# Swapping side chains on a minibinder for an archaeal HEPN domain-containing protein

The target is a HEPN domain-containing protein from Archaea.

Target sequence: MVRRGAEAWLRQAERDLRKAINDLQTQDWDSAAFWSQQSAGKALKALLMNSGIVYRGHELLEIAHVIRSEVGIDTSVIDKDLRELTIHYTVARYPDAANALPYELYDEEKARDLVERAKKVVEWVKQNLH

Starting binder: MTADEVFMALLRIISEGTEKGDGEEGLKQMEEVAAKYLGEEKLKEVVQDFRKKNPDIKDPLAVLRAEAVALMRVINELENQ

The predicted pose of the binder on its target:
Amino acid sequence: MVRRGAEAWLRQAERDLRKAINDLQTQDWDSAAFWSQQSAGKALKALLMNSGIVYRGHELLEIAHVIRSEVGIDTSVIDKDLRELTIHYTVARYPDAANALPYELYDEEKARDLVERAKKVVEWVKQNLH
Amino acid sequence: MTADEVFMALLRIISEGTEKGDGEEGLKQMEEVAAKYLGEEKLKEVVQDFRKKNPDIKDPLAVLRAEAVALMRVINELENQ
Repeated sequence: MVRRGAEAWLRQAERDLRKAINDLQTQDWDSAAFWSQQSAGKALKALLMNSGIVYRGHELLEIAHVIRSEVGIDTSVIDKDLRELTIHYTVARYPDAANALPYELYDEEKARDLVERAKKVVEWVKQNLH
Repeated sequence: MTADEVFMALLRIISEGTEKGDGEEGLKQMEEVAAKYLGEEKLKEVVQDFRKKNPDIKDPLAVLRAEAVALMRVINELENQ
């Protein structure tokens, strides 16, 4: 049985994923990358909440570490996806020395790849909730 | 150190360097951490290649952030297969 708080986090993750998918349709590639990372983070938080763990941080790899150490679930299937989402979120959010605007770092192919990685994380969480 | 531990350390170093306005200390810490995973020889290769391709970045915080991303990409590539 999935806890009520976990269901709420998962609904928010799915909403963020829909935002990312809509961003692909409007060609907002950097926004698609942002909401992909947000979706993955909220999905991972749903898994923690379902085990009674309230996590206050936002970093994907830290959440995955807590899942492995505190819930005892192997995350290896999604670890590369989480690292890839982390790289692109970092690039999108910090002013970088190259003076390139964040949206110039993204094209359609990269944005679609990140959305697919977020879908994989959300699906993985659903499988591990039940 | 695992790849995930290096990533988490690099992110903390970026955040602290940004908060304190100290990109040069951040760069020192980041390269020390990355060397534990990559080894000194590979670290020098990645850093030299990054600097060669980005000769105009002058702000130490901008260097810190961009070099961290370059290291993360290499580490994630090595973790495949």

Every structure here is a computed model, and every binding outcome is a prediction rather than a measurement.

## R73V

Problem: Is the binder worse after R73V than the starting design, our first reference?

Solution: No, it is predicted to bind better. On binder helix 4, arginine rests against target I87, while valine touches both I87 and L101. A compact nonpolar side chain probably suits this greasy patch. The mutant becomes the reference.

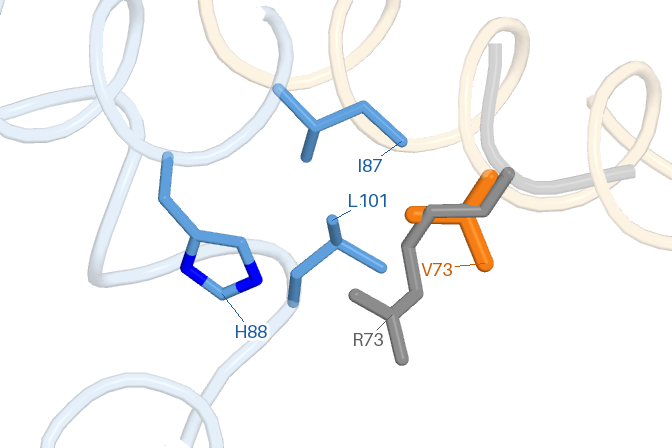
R73V, with the old side chain in gray, the new one in orange, and target I87, H88 and L101 in blue. Throughout, dashed lines are the polar contacts of just the one model drawn; some don't hold up in repeat predictions, and the text doesn't count them.

## A66S

Problem: Weaker or stronger: the binder with A66S?

Solution: Neither, by prediction. This helix 4 position trades packing against target A97 and A100 for a hydrogen bond to the backbone of target D96. The exchange seems even, and the reference stays.

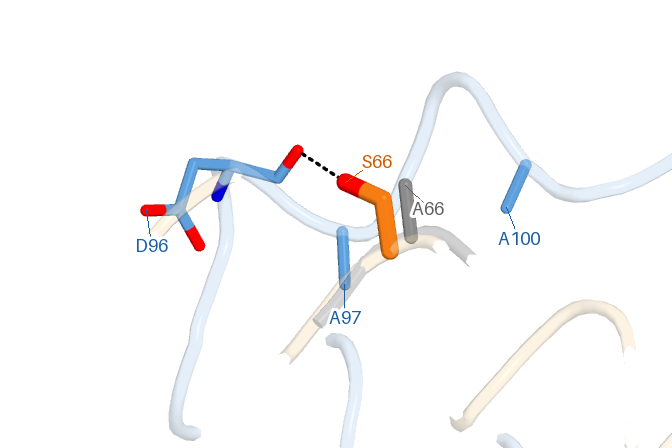
A66S beside target D96, A97 and A100.

## F7W

Problem: Is F7W a gain or a loss for binding?

Solution: A large predicted loss. On helix 1, phenylalanine lies against target L61, R83 and I87. Tryptophan keeps these and adds target T86, but binder M72 loses target I87. The bigger ring may disturb the packing nearby, so F7 stays.

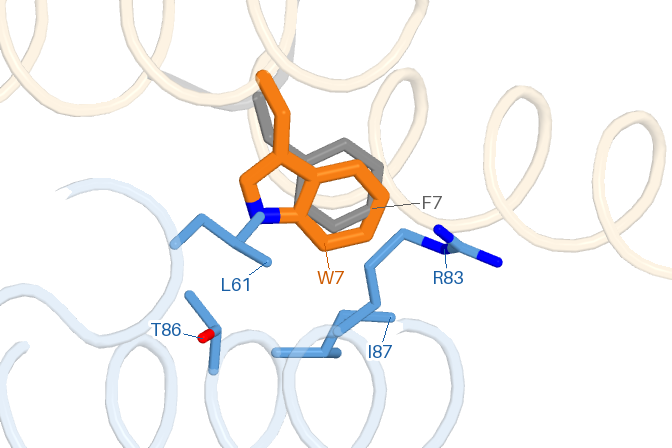
F7W among target L61, R83, T86 and I87.

## D4A

Problem: Does D4A compromise binding?

Solution: No, predicted binding is intact. This helix 1 aspartate touches target L61 and pairs with R83, but also sits near the target's negative D79. Alanine only grazes L61. Losing an attraction and a repulsion together may cancel out. The reference is unchanged.

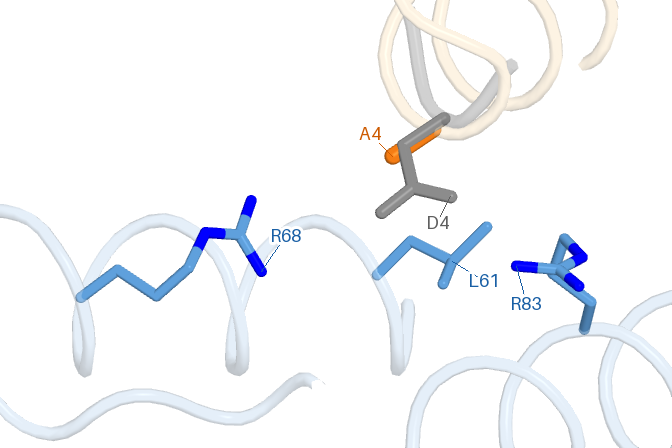
D4A near target L61, R68 and R83.

## E79D

Problem: Could E79D weaken the interaction with the target?

Solution: Unlikely; it is expected to stay similar. On helix 4, glutamate leans on target R83, whereas aspartate forms a salt bridge with it. Binder D4 also gains a bridge to target R68, while binder V69 loses target T90. The added charge pairs bring no net benefit, and the swap is dropped.

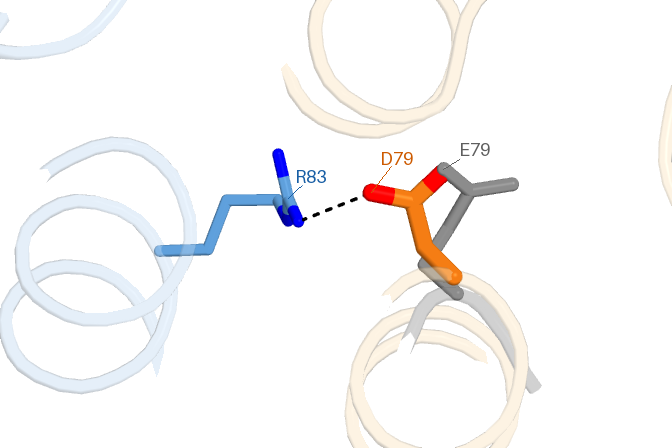
E79D next to target R83.

## I14K

Problem: How does predicted affinity change with I14K?

Solution: It falls. Isoleucine on helix 1 meets target Y94, while lysine meets target T90 instead. Binder L11 loses T90, and binder A62 loses target D96. A nonpolar side chain is probably the better partner for the tyrosine ring, so I14 stays.

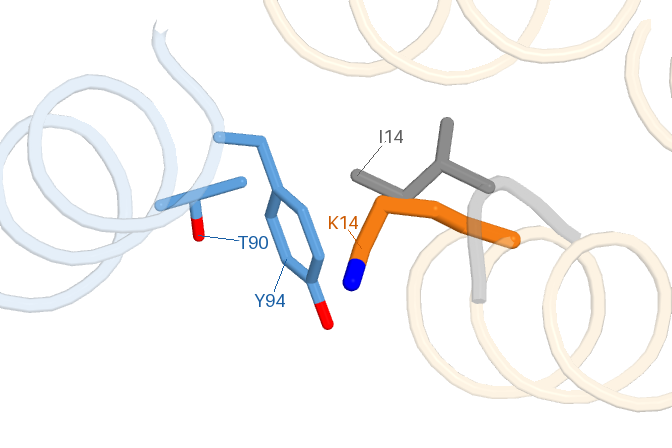
I14K with target T90 and Y94.

## I57R

Problem: Is the binder worse than the reference after I57R?

Solution: No, it is predicted to bind about the same. This loop isoleucine only brushes target N99, while arginine hydrogen-bonds to the backbone of target D96. Some helix 4 packing is lost, perhaps offsetting the new bond. The reference keeps I57.

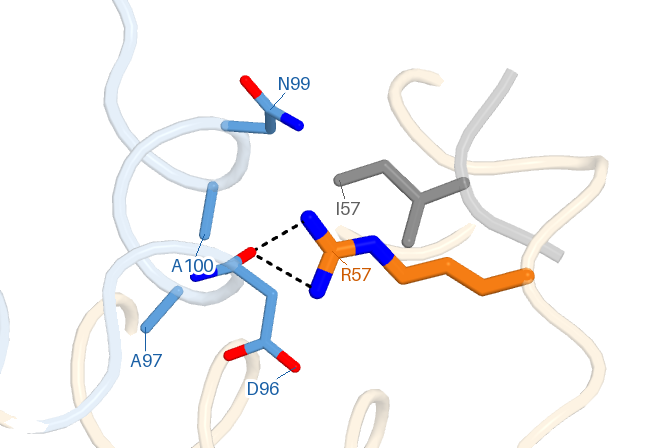
I57R near target D96, A97, N99 and A100.

## M8E

Problem: Weaker or stronger: the binder with M8E?

Solution: Weaker, by prediction. Both side chains reach from helix 1 to target L61 and E62, so contacts alone don't explain it. Plausibly, a negative charge is unwelcome between a leucine and another glutamate. The swap is discarded.

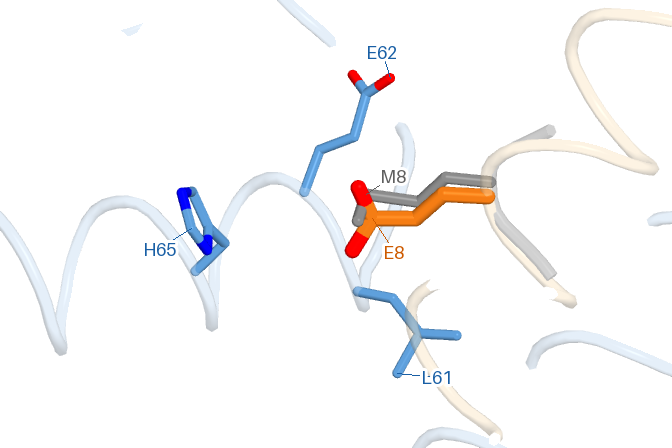
M8E beside target L61, E62 and H65.

## I57A, R65E and V69L

Problem: Is the mutant with I57A, R65E and V69L a gain or a loss?

Solution: A large loss in predicted binding. In the binder, A57 has no lasting target contact, and L69 keeps valine's partners, target T90, V91 and L101. On helix 4, E65 still touches target Y94 but loses A97 and the salt bridge to D96. Reversing that charge is a likely culprit, though the swaps aren't separated. None is kept.

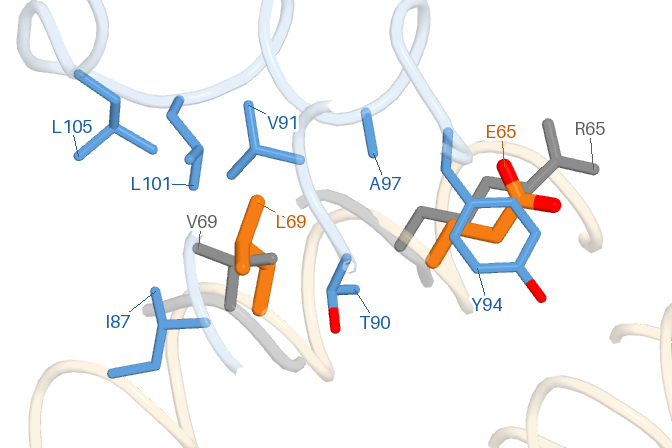
V69L and R65E with target T90, V91, Y94, A97 and L101.

## A62Y, R65K and V69Q

Problem: Do A62Y, R65K and V69Q together compromise binding?

Solution: Yes, predicted binding suffers badly, and the binder shifts on the target. All three sit on helix 4. Y62 adds target A100, K65 lacks the bridge to target D96 despite its positive charge, and polar Q69 trades target T90 and L101 for E104. Any of these could contribute, and the reference stands.

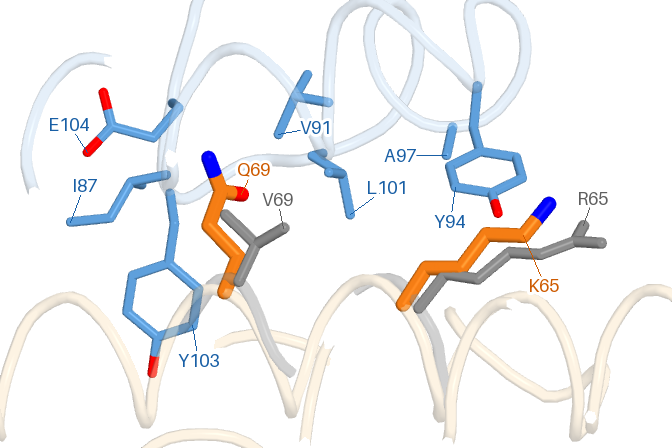
V69Q and R65K with target V91, Y94, A97, L101 and E104.

## S15W, N54Y and R65Y

Problem: Could S15W, N54Y and R65Y weaken the interaction?

Solution: Yes, they are expected to weaken it greatly. W15 on helix 1 only skims target R93 and Y94, and binder loop position 54 moves from target A100 to P102. Binder Y65 touches target D96 but cannot form a salt bridge. The blame can't be assigned to one swap, and all are dropped.

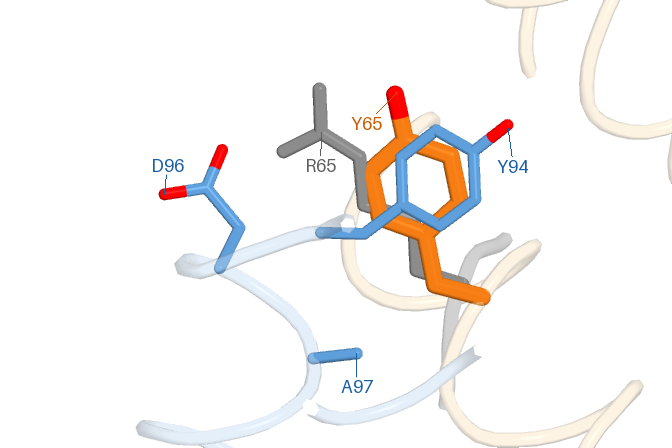
R65Y with target Y94, D96 and A97.

## D4E

Problem: What happens to predicted affinity with D4E?

Solution: It rises. Glutamate keeps the bridge to target R83 and rests against target D79 instead of L61, despite their matching charges. Binder M8 gains target H65, while some other packing is lost. The longer side chain may form the bridge more comfortably, but the contacts give no clear explanation. This mutant becomes the reference.

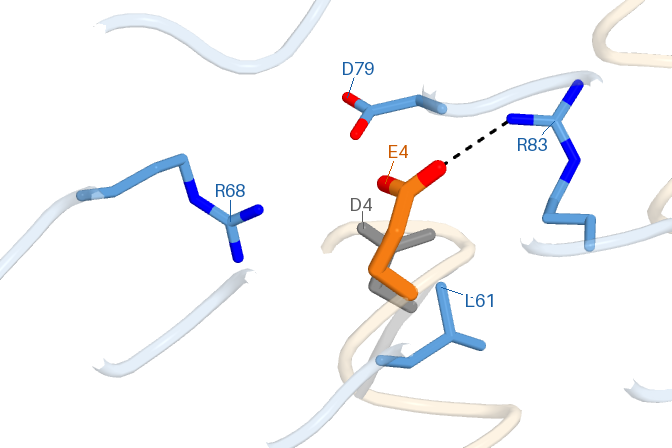
D4E among target L61, R68, D79 and R83.

## R65Y

Problem: Is the binder worse than the reference after R65Y alone?

Solution: Yes, it is predicted to bind worse. Tyrosine keeps target Y94 and adds A97, but gives up the salt bridge to target D96. Extra packing apparently cannot replace that charge pair, so R65 stays.

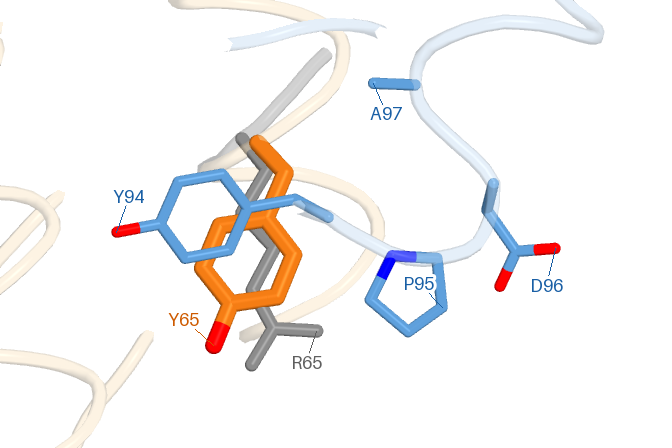
R65Y beside target Y94, P95, D96 and A97.

## M72K

Problem: Weaker or stronger: the binder with M72K?

Solution: Much weaker, by prediction. Lysine keeps this helix 4 position on target I87 and adds a hydrogen bond to T90. However, binder F7 loses target I87 and binder L11 loses target T90. A charge in this largely nonpolar cluster probably costs more than the bond repays. M72 stays.

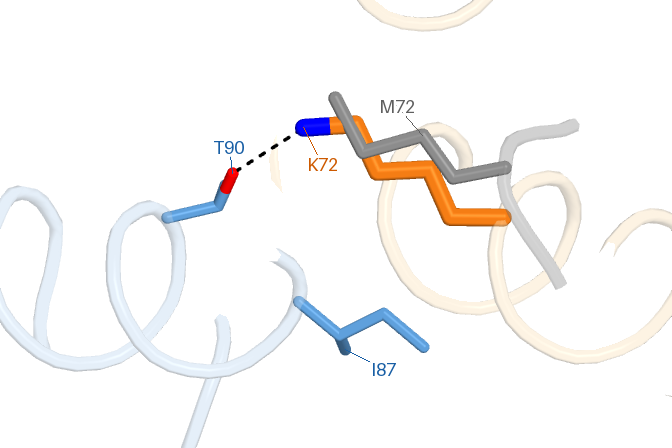
M72K with target I87 and T90.

## R65F

Problem: Is R65F a gain or a loss for binding?

Solution: A large predicted loss. Phenylalanine still meets target Y94, but the bridge to target D96 disappears and binder I14 loses Y94. This again suggests that arginine supplies something a ring cannot, and the reference holds.

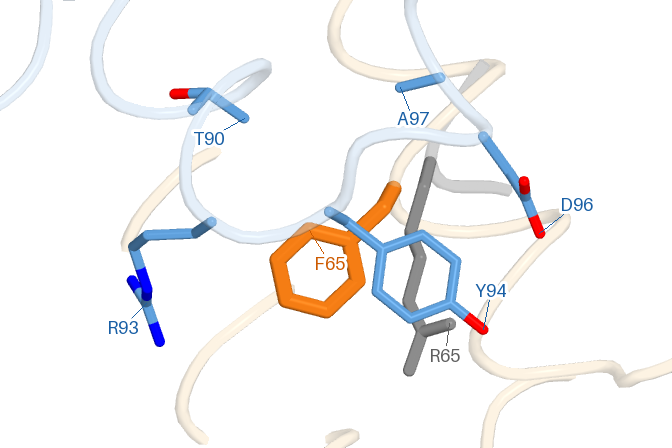
R65F near target T90, R93, Y94, D96 and A97.

## V73L

Problem: Does V73L compromise binding?

Solution: Yes, predicted binding is compromised. In the current reference, valine touches target P102, while leucine meets target I87 and L101 instead. Those contacts look reasonable and don't explain the drop. Since valine also beats arginine, the site may prefer a short side chain. V73 stays.

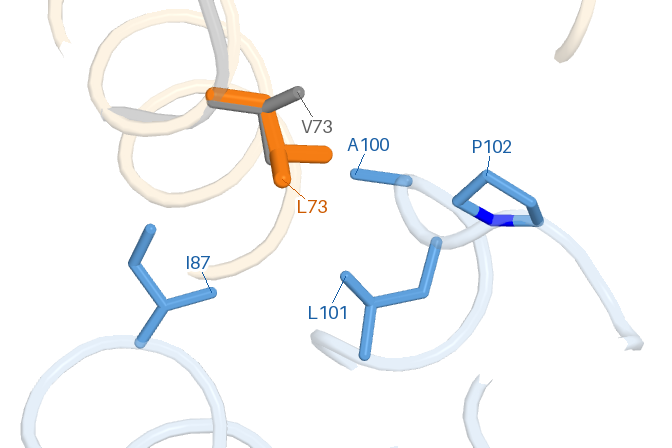
V73L among target I87, A100, L101 and P102.

## M8I, A62S and E79A

Problem: How does predicted affinity change with M8I, A62S and E79A?

Solution: It rises. Binder I8 stays nonpolar against target L61 and E62, though it loses H65. Binder S62 keeps alanine's contact with target D96 and adds a hydrogen bond to it, while binder A79 nearly lets go of target R83. The new bond may help, but no swap can be credited alone. All three are carried forward.

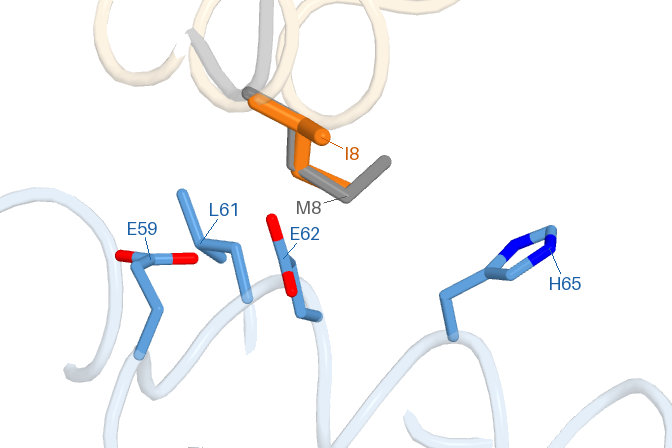
M8I beside target E59, L61, E62 and H65.

## D4E, M8I, A62S, R73V and E79A together

The best design carries these five swaps. It is predicted to bind far better than the start, and its interface is modelled with confidence.

Final binder: MTAEEVFIALLRIISEGTEKGDGEEGLKQMEEVAAKYLGEEKLKEVVQDFRKKNPDIKDPLSVLRAEAVALMVVINELANQ

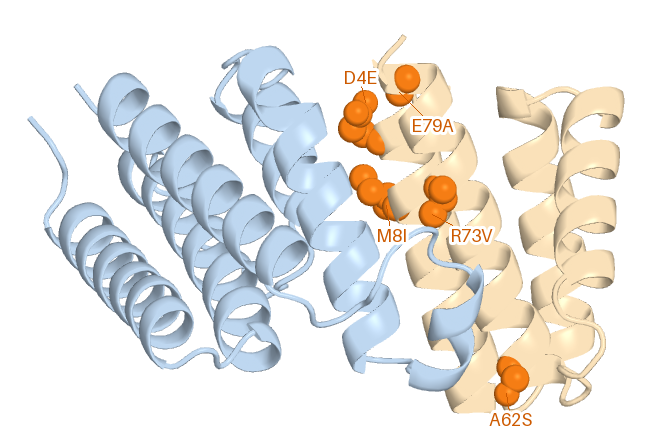
The final complex, with the target in pale blue, the binder in pale orange and the side chains that differ from the start as orange spheres.

## What this target wants

The predictions favor a nonpolar face across binder helices 1 and 4. On helix 1, F7 and I8 cover target L61, L11 meets target T90, and I14 meets target Y94. On helix 4, M72 joins F7 on target I87, V69 lies against target V91 and L101, and a compact valine does best at position 73.

Polar partners surround that face. Binder R65, paired with target D96, has the strongest support, since every mutant replacing it fares worse. Glutamate is favored at binder position 4, opposite target R83, and serine at 62 can hydrogen-bond to target D96. Binder R12 pairs with target E62, and binder N76 and N80 hydrogen-bond to target R83, though these three positions are untested.

The predictions argue against the charges tried at binder positions 8, 14 and 72, extra bulk at 7 and 73, and aromatic rings at 65. They also show that a new hydrogen bond or salt bridge need not help, especially when existing packing is lost along the way.